# Interface replacements in a minibinder against a DUF952 protein

The binder covered a surface of the Paracholeplasma DUF952 domain-containing protein formed by two regions: a helical stretch mixing nonpolar and charged side chains, and the C-terminal segment, where aromatic and acidic residues lay around a short helix. The 93-residue minibinder met this surface with two helices and a terminal loop. All structures and binding outcomes here were computed, and none was measured experimentally.

Target sequence: MIIVNMPMALIDEQPLGISLLENNPFIHASTPELFHRVLPKLIDKTDLAIILIDETKLDSVVKYEDKNNNQLFYPHIYGPINRAAIVSIHPFVVKDGQWIPPERIASDFEF

Starting binder: PELSPEERRRRERERRKRRARERIDRRIGVQFPAFKRQMAALKRMEERARRRGGSEELLREIRQQKVEAYRYFQNFGMRLVRRFMQEFDDEYD

The predicted pose of the binder on its target:
């Protein structure tokens, strides 16, 4: 399972993520384990969605790449996200400076 | 050749930043096995409850504990990463 964050306004795109691909050859994703590293960039933004994706059902190629040369490999989705690969879509919720993760991350994902 | 005072200060700042990142990564890394053990224990509890015909309320409580454990670990890591970004006015990754 991998995680994509994007503006809530984009979740109905056909195909999903096409706007993100206009300025980048891939859609940025993360993993449930590494998400704390991305959170500081997201915590102050509004109207974000979190999309849980079964990468085994993606039509687009997923490459785990170390963009910053720091030995951390993040999933990059080279193309749009087909609807069959979407496990669920949730609002990005912050309360008292803390991320409130969707229940599905913990219930459906093994760590 | 001897380094200029400016270049020496620059290298020193970069070393401090690298050491801080290493310390934070180690702190998160120390907590990760404990988090994994907690999640594995909760998974075994959930499986046992299902086998015994446990109520939906019991299963929901176990799932909520899994959510709270994940939330705790992720927000713990986020606090450390955010502190680094604020201290060094820089990205962590």
């Amino acid at each position: 399972m991998i995680i994509v964050n994007m503006p809530m306004a984009l979740i109905d795109e056909q195909p999903l993520g096409i706007s993100l691909l206009e300025n980048n050859p891939f859609i940025h994703a993360s993993t449930p384990e590494l998400f704390h590293r991305v959170l500081p960039k997201l915590i102050d933004k509004t109207d974000l969605a979190i999309i849980l994706i079964d990468e085994t059902k993606l039509d687009s190629v997923v490459k785990y790449e170390d963009k910053n040369n720091n030995q951390l490999f993040y999933p990059h989705i080279y193309g749009p996200i087909n609807r069959a690969a979407i496990v669920s879509i949730h609002p990005f919720v912050v309360k008292d400076g803390q991320w409130i993760p969707p229940e599905r991350i913990a219930s459906d994902f093994e760590f | 050749p001897e380094l200029s005072p400016e270049e020496r200060r620059r290298r020193e700042r970069e070393r401090r930043k690298r050491r801080a990142r290493e310390r934070i990564d180690r702190r998160i890394g120390v907590q990760f096995p404990a988090f994994k053990r907690q999640m594995a224990a909760l998974k075994r509890m959930e499986e046992r409850a299902r086998r015994r015909g446990g109520s939906e309320e019991l299963l929901r409580e176990i799932r909520q504990q899994k959510v709270e454990a994940y939330r705790y670990f992720q927000n713990f890591g986020m606090r450390l990463v955010r502190r680094f970004m604020q201290e060094f006015d820089d990205e962590y990754d």

Each mutant was made from the parent, meaning the best design up to that point. All replacements were in the binder.

## Mutant 1

Replacing tyrosine 70 with histidine, phenylalanine 73 with tyrosine and glutamate 91 with lysine greatly reduced predicted binding. In the parent, Tyr70 on helix 2 hydrogen-bonded to the backbone of target Pro32 and nestled among Trp99, Pro101, Ile105 and Phe111. Phe73 grazed target His36, and Glu91 in the loop paired with target Lys41. A smaller ring and a reversed charge were both plausible liabilities, but the mutant could not be placed reliably.

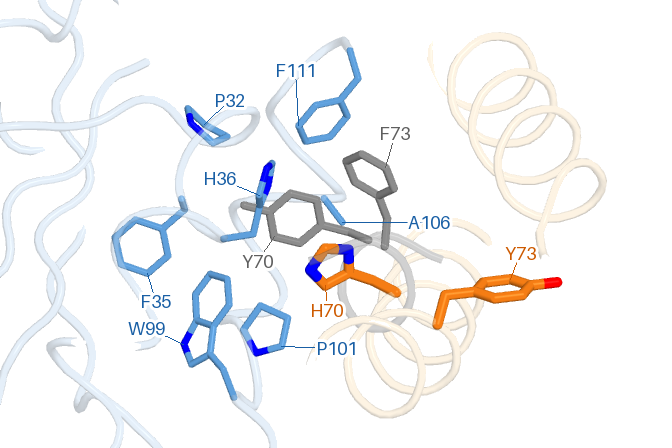
Tyrosine 70 to histidine and phenylalanine 73 to tyrosine are overlaid on the parent's pose, with old side chains gray, new ones orange and target residues, including Pro32, His36 and Trp99, blue. Throughout, dashed lines are the polar contacts of just the one model drawn; some don't hold up in repeat predictions, and the text doesn't count them.

## Mutant 2

Lysine 43 to histidine with methionine 78 to glycine had a strongly negative predicted effect. Lys43 on helix 1 had formed a salt bridge with target Glu110, while Met78 on helix 2 covered target Leu39, Pro40 and Ile43. No dependable complex emerged. Histidine, being mostly uncharged, probably weakened the bridge, and glycine offered no side chain for the nonpolar patch.

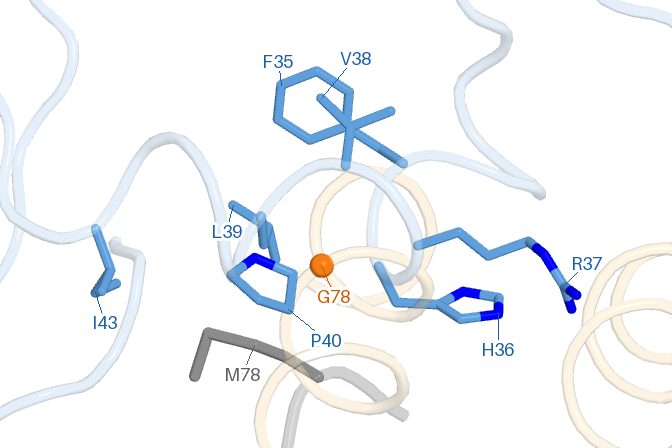
Methionine 78 to glycine is overlaid on the parent's pose near target Leu39, Pro40 and Ile43.

## Mutant 3

With phenylalanine 35 changed to leucine, valine 67 to serine and tyrosine 92 to leucine, the binder was predicted to bind far more weakly. The original residues had rested against target Phe111, against Glu103 and Ala106, and against Arg37, respectively. All three side chains shrank, suggesting lost packing, although the new arrangement was too uncertain to inspect.

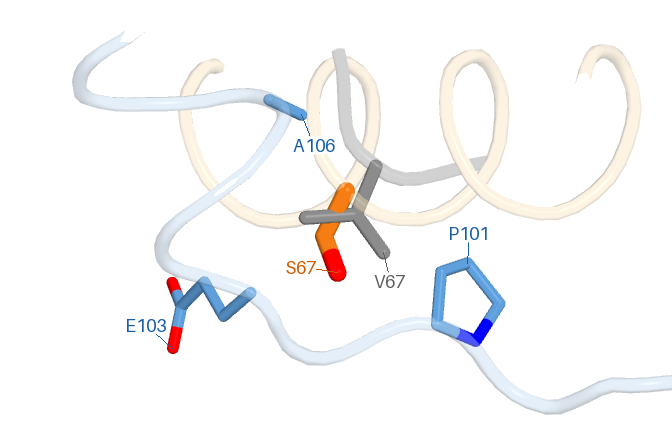
Valine 67 to serine is overlaid on the parent's pose near target Glu103 and Ala106.

## Mutant 4

Isoleucine 28 to serine, arginine 71 to isoleucine and glycine 77 to leucine were together expected to hurt badly. Ile28 had leaned on target His36, which Gly77 only brushed. Arg71 on helix 2 had hydrogen-bonded to target Gln98 and lain along Ile100 and Pro101. Without a trustworthy pose, lost contacts could not be distinguished from crowding by leucine.

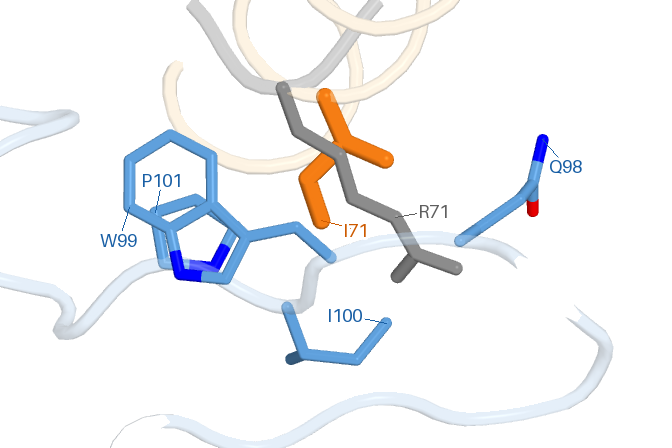
Arginine 71 to isoleucine is shown beside target Gln98, Ile100 and Pro101.

## Mutant 5

Predicted binding fell sharply on changing aspartate 25 to tryptophan, lysine 36 to valine and arginine 71 to tyrosine. On helix 1, Asp25 had formed a salt bridge with target Arg37, and Lys36 had touched target Phe111. Losing that charge pair and Arg71 may explain why the binder found no convincing position.

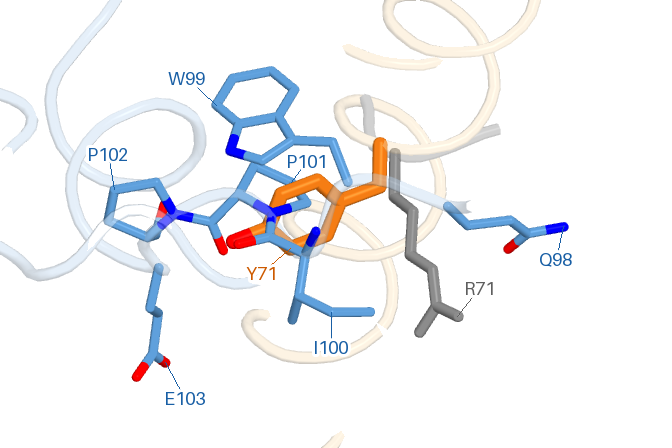
Arginine 71 to tyrosine is overlaid on the parent's pose near target Gln98, Ile100 and Pro101.

## Mutant 6

For phenylalanine 35 to tryptophan with methionine 78 to asparagine, the predicted effect was large and negative. The bigger ring may have fitted poorly against target Phe111, and the polar amide seemed ill suited to target Leu39, Pro40 and Ile43. The new contacts remained unresolved.

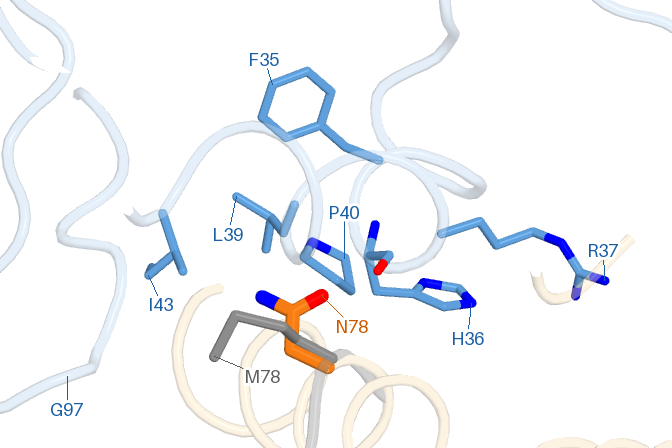
Methionine 78 to asparagine is overlaid on the parent's pose near target Leu39, Pro40 and Ile43.

## Mutant 7

Arginine 71 to glycine, alone, severely reduced predicted binding and left the binder's placement uncertain. Arginine had supplied a polar tip for target Gln98 and a long aliphatic stem for Ile100 and Pro101. Glycine could supply neither, and its flexibility may also have loosened helix 2.

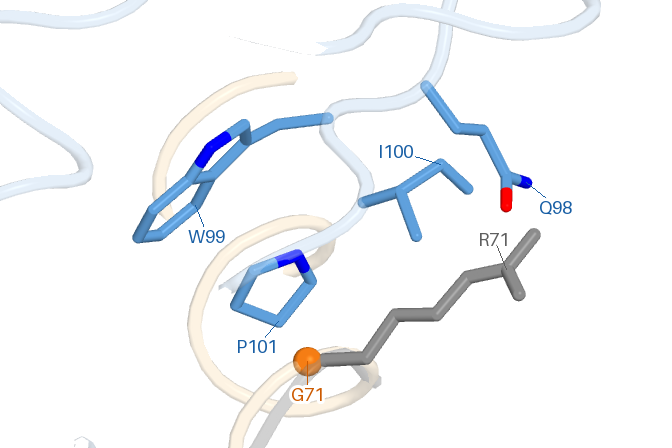
Arginine 71 to glycine is overlaid on the parent's pose near target Gln98, Ile100 and Pro101.

## Mutant 8

The mutant combining phenylalanine 35 to methionine and valine 67 to lysine was predicted to bind much more weakly. It gave up the ring beside target Phe111 and the compact side chain against target Glu103 and Ala106. Lysine might in principle have paired with that glutamate, but no credible complex was obtained.

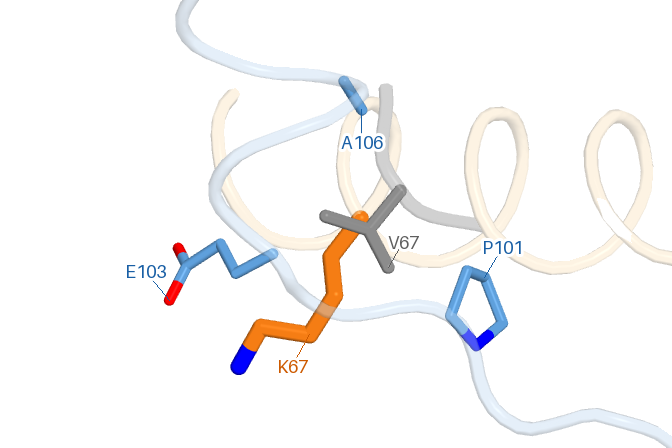
Valine 67 to lysine is overlaid on the parent's pose near target Glu103 and Ala106.

## Mutant 9

Arginine 71 to asparagine, methionine 78 to leucine and glutamate 91 to methionine left predicted binding greatly reduced. Asn71 still reached target Pro101 but lost Gln98 and Ile100. Met91 gave up the salt bridge to target Lys41, whereas Leu78 kept the same partners as methionine. Among other shifts, binder Gln74 lost hydrogen bonds to target Glu33 and His36, while binder Lys66 gained one to the backbone of target Ser107. The contacts pointed toward positions 71 and 91 without isolating either.

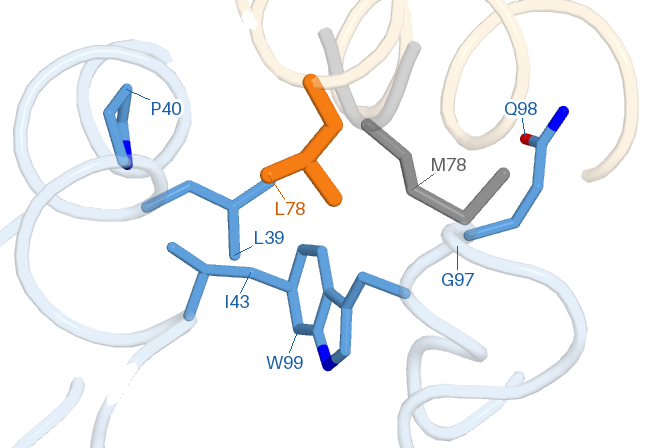
Methionine 78 to leucine is shown near target Leu39, Pro40 and Ile43, with the parent overlaid on the mutant's pose.

## Mutant 10

Changing lysine 36 to arginine, lysine 43 to leucine and methionine 85 to glutamine was expected to hurt considerably. Their partners on the target had been Phe111, Glu110 and Pro40, respectively. The mutant's geometry was unreliable, but leucine could not sustain the salt bridge, and glutamine probably suited the nonpolar proline ring less well.

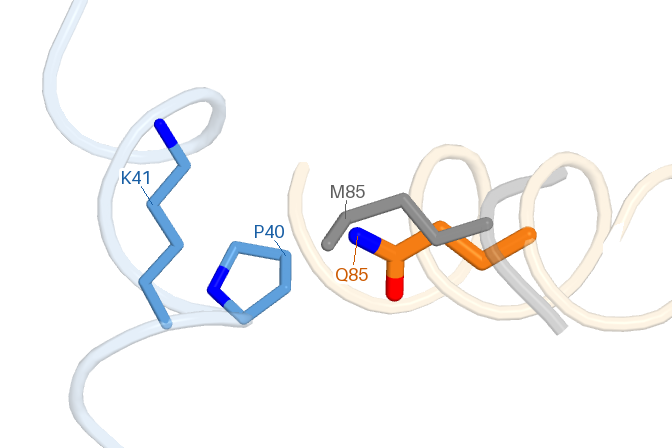
Methionine 85 to glutamine is overlaid on the parent's pose near target Pro40 and Lys41.

## Mutant 11

Methionine 78 to asparagine by itself had a strongly negative predicted effect, with no well-defined binding mode. A short, polar side chain presumably could not cover target Leu39, Pro40 and Ile43. This replacement could have accounted for mutant 6, leaving the effect of binder Trp35 unknown.

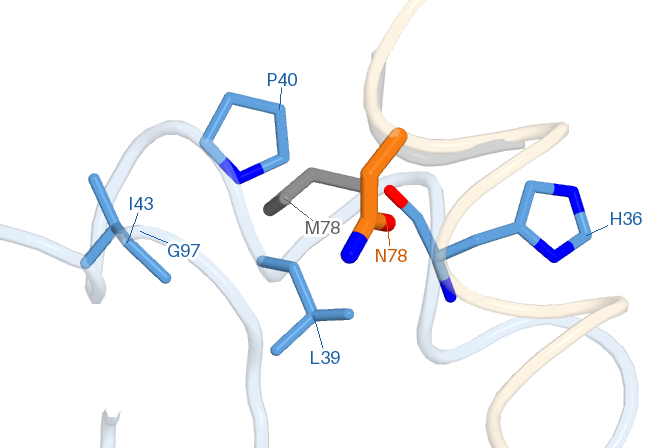
Methionine 78 to asparagine is overlaid on the parent's pose beside target His36, Leu39, Pro40 and Ile43.

## Mutant 12

Aspartate 93 to tyrosine improved predicted binding. At the binder's C terminus, aspartate had made a salt bridge with target Arg37 and hydrogen bonds to target Asn68, Asn70 and Tyr74. Tyrosine instead lay against target Arg37 and Tyr74, its broad ring perhaps compensating for the lost polar bonds. Binder Tyr92 also gained a hydrogen bond to Arg37, and Phe73 settled against target His36, while Val67 lost target Ala106. This mutant replaced the starting design as the parent.

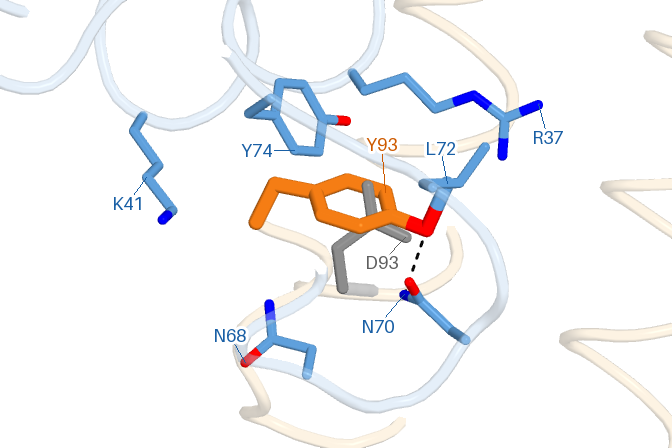
Aspartate 93 to tyrosine is shown among target Arg37, Asn68, Asn70 and Tyr74.

## Mutant 13

With methionine 39 changed to tryptophan and alanine 40 to arginine, both on helix 1, the binder was predicted to bind more tightly. Met39 had touched only target Phe111, whereas the larger indole also reached Ile105, Ala106 and Phe109. Ala40 had lacked a consistent partner, but Arg40 lay against target Phe111 and hydrogen-bonded to its backbone. Binder Arg63 and Lys66 added contacts with target Ala106. Fuller coverage of the target's C terminus probably helped, though the credit could not be divided. Both replacements were carried forward.

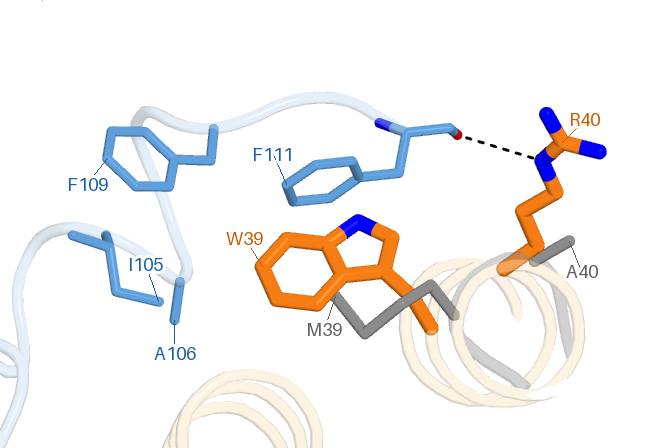
Methionine 39 to tryptophan and alanine 40 to arginine are shown with target Ile105, Ala106, Phe109 and Phe111.

## Mutant 14

Isoleucine 28 to glutamate with glutamine 74 to asparagine sharply reduced predicted binding. Both original residues had contacted target His36. Gln74, on helix 2, had also hydrogen-bonded to target Pro32 and His36 and touched Trp99. The complex became uncertain, possibly because asparagine fell short of these partners or glutamate brought charge into a packed contact.

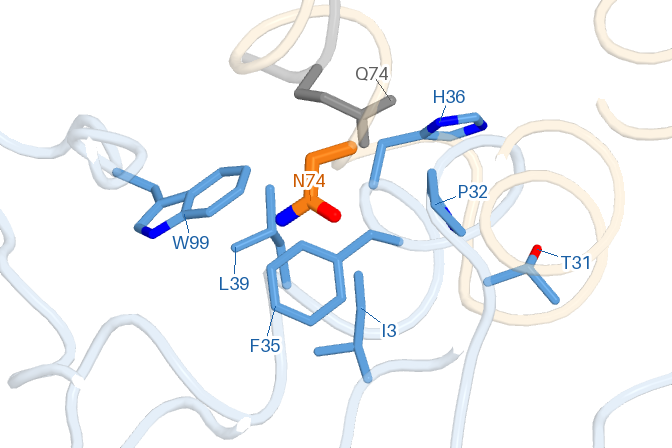
Glutamine 74 to asparagine is overlaid on the parent's pose near target Pro32, His36 and Trp99.

## Mutant 15

For glutamine 74 to methionine, glutamate 91 to aspartate and tyrosine 92 to glutamate, the predicted effect was positive. Met74 surrendered glutamine's hydrogen bonds but kept target His36 and Trp99 and added target Phe35. Asp91 traded the salt bridge with target Lys41 for a backbone hydrogen bond, and Glu92 left target Arg37, only skimming Asn68. A flexible, nonpolar side chain among aromatic rings was a plausible source of the gain, though it was not tested alone. All three replacements entered the parent.

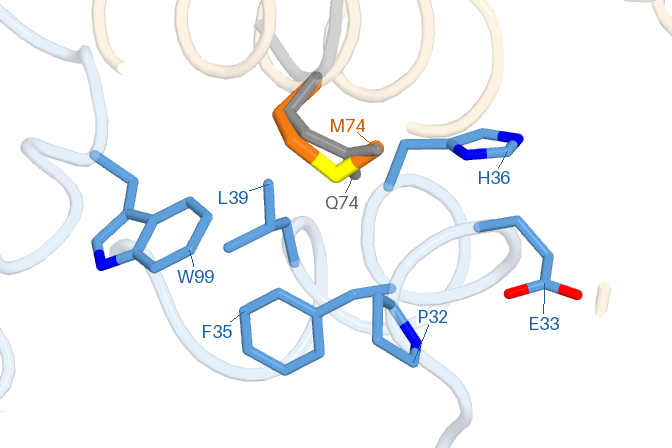
Glutamine 74 to methionine is shown beside target Phe35, His36 and Trp99.

## Mutant 16

Lysine 66 to phenylalanine, valine 67 to arginine and tyrosine 70 to leucine were expected to hurt severely. Lys66 and Tyr70 had hydrogen-bonded to the target backbone at Ala106 and Pro32, respectively, and Val67 had sat against target Glu103 and Ile105. No reliable structure resulted. Lost hydrogen bonds, the missing tyrosine ring and a bulky arginine could each have contributed, and the parent was retained.

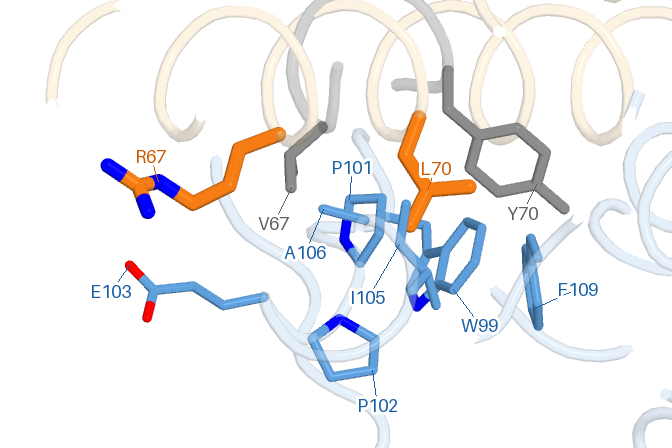
Tyrosine 70 to leucine and valine 67 to arginine are overlaid on the parent's pose near target Trp99, Pro101, Glu103 and Ile105.

## The resulting design and the target's preferences

Mutant 15 was the best design overall, carrying Trp39, Arg40, Met74, Asp91, Glu92 and Tyr93. It was predicted to bind far more tightly than the start, and its interface was modelled with confidence.

Final binder: PELSPEERRRRERERRKRRARERIDRRIGVQFPAFKRQWRALKRMEERARRRGGSEELLREIRQQKVEAYRYFMNFGMRLVRRFMQEFDDDEY

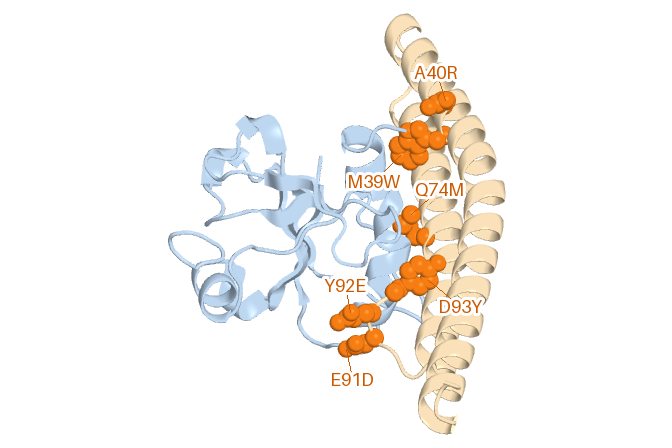
The final complex is shown with the target pale blue, the binder pale orange and side chains differing from the start as orange spheres.

The predictions favored an interface centered on binder helix 2. Single replacements gave the clearest support to long, charged Arg71 along target Gln98 to Pro101, and nonpolar Met78 over target Leu39, Pro40 and Ile43. Aromatic Tyr70, compact Val67 and nonpolar Met74 were also favored in the binder, though only on evidence from combined replacements.

Toward the edges, the predictions favored large rings on the binder: Trp39, accompanied by Arg40, against the target's C terminus, and Tyr93 beside target Arg37. They argued against glycine at binder position 71 and asparagine at 78. More tentatively, they argued against shrinking binder Phe35 or Tyr70, or breaking the salt bridges from binder Asp25 and Lys43 to target Arg37 and Glu110.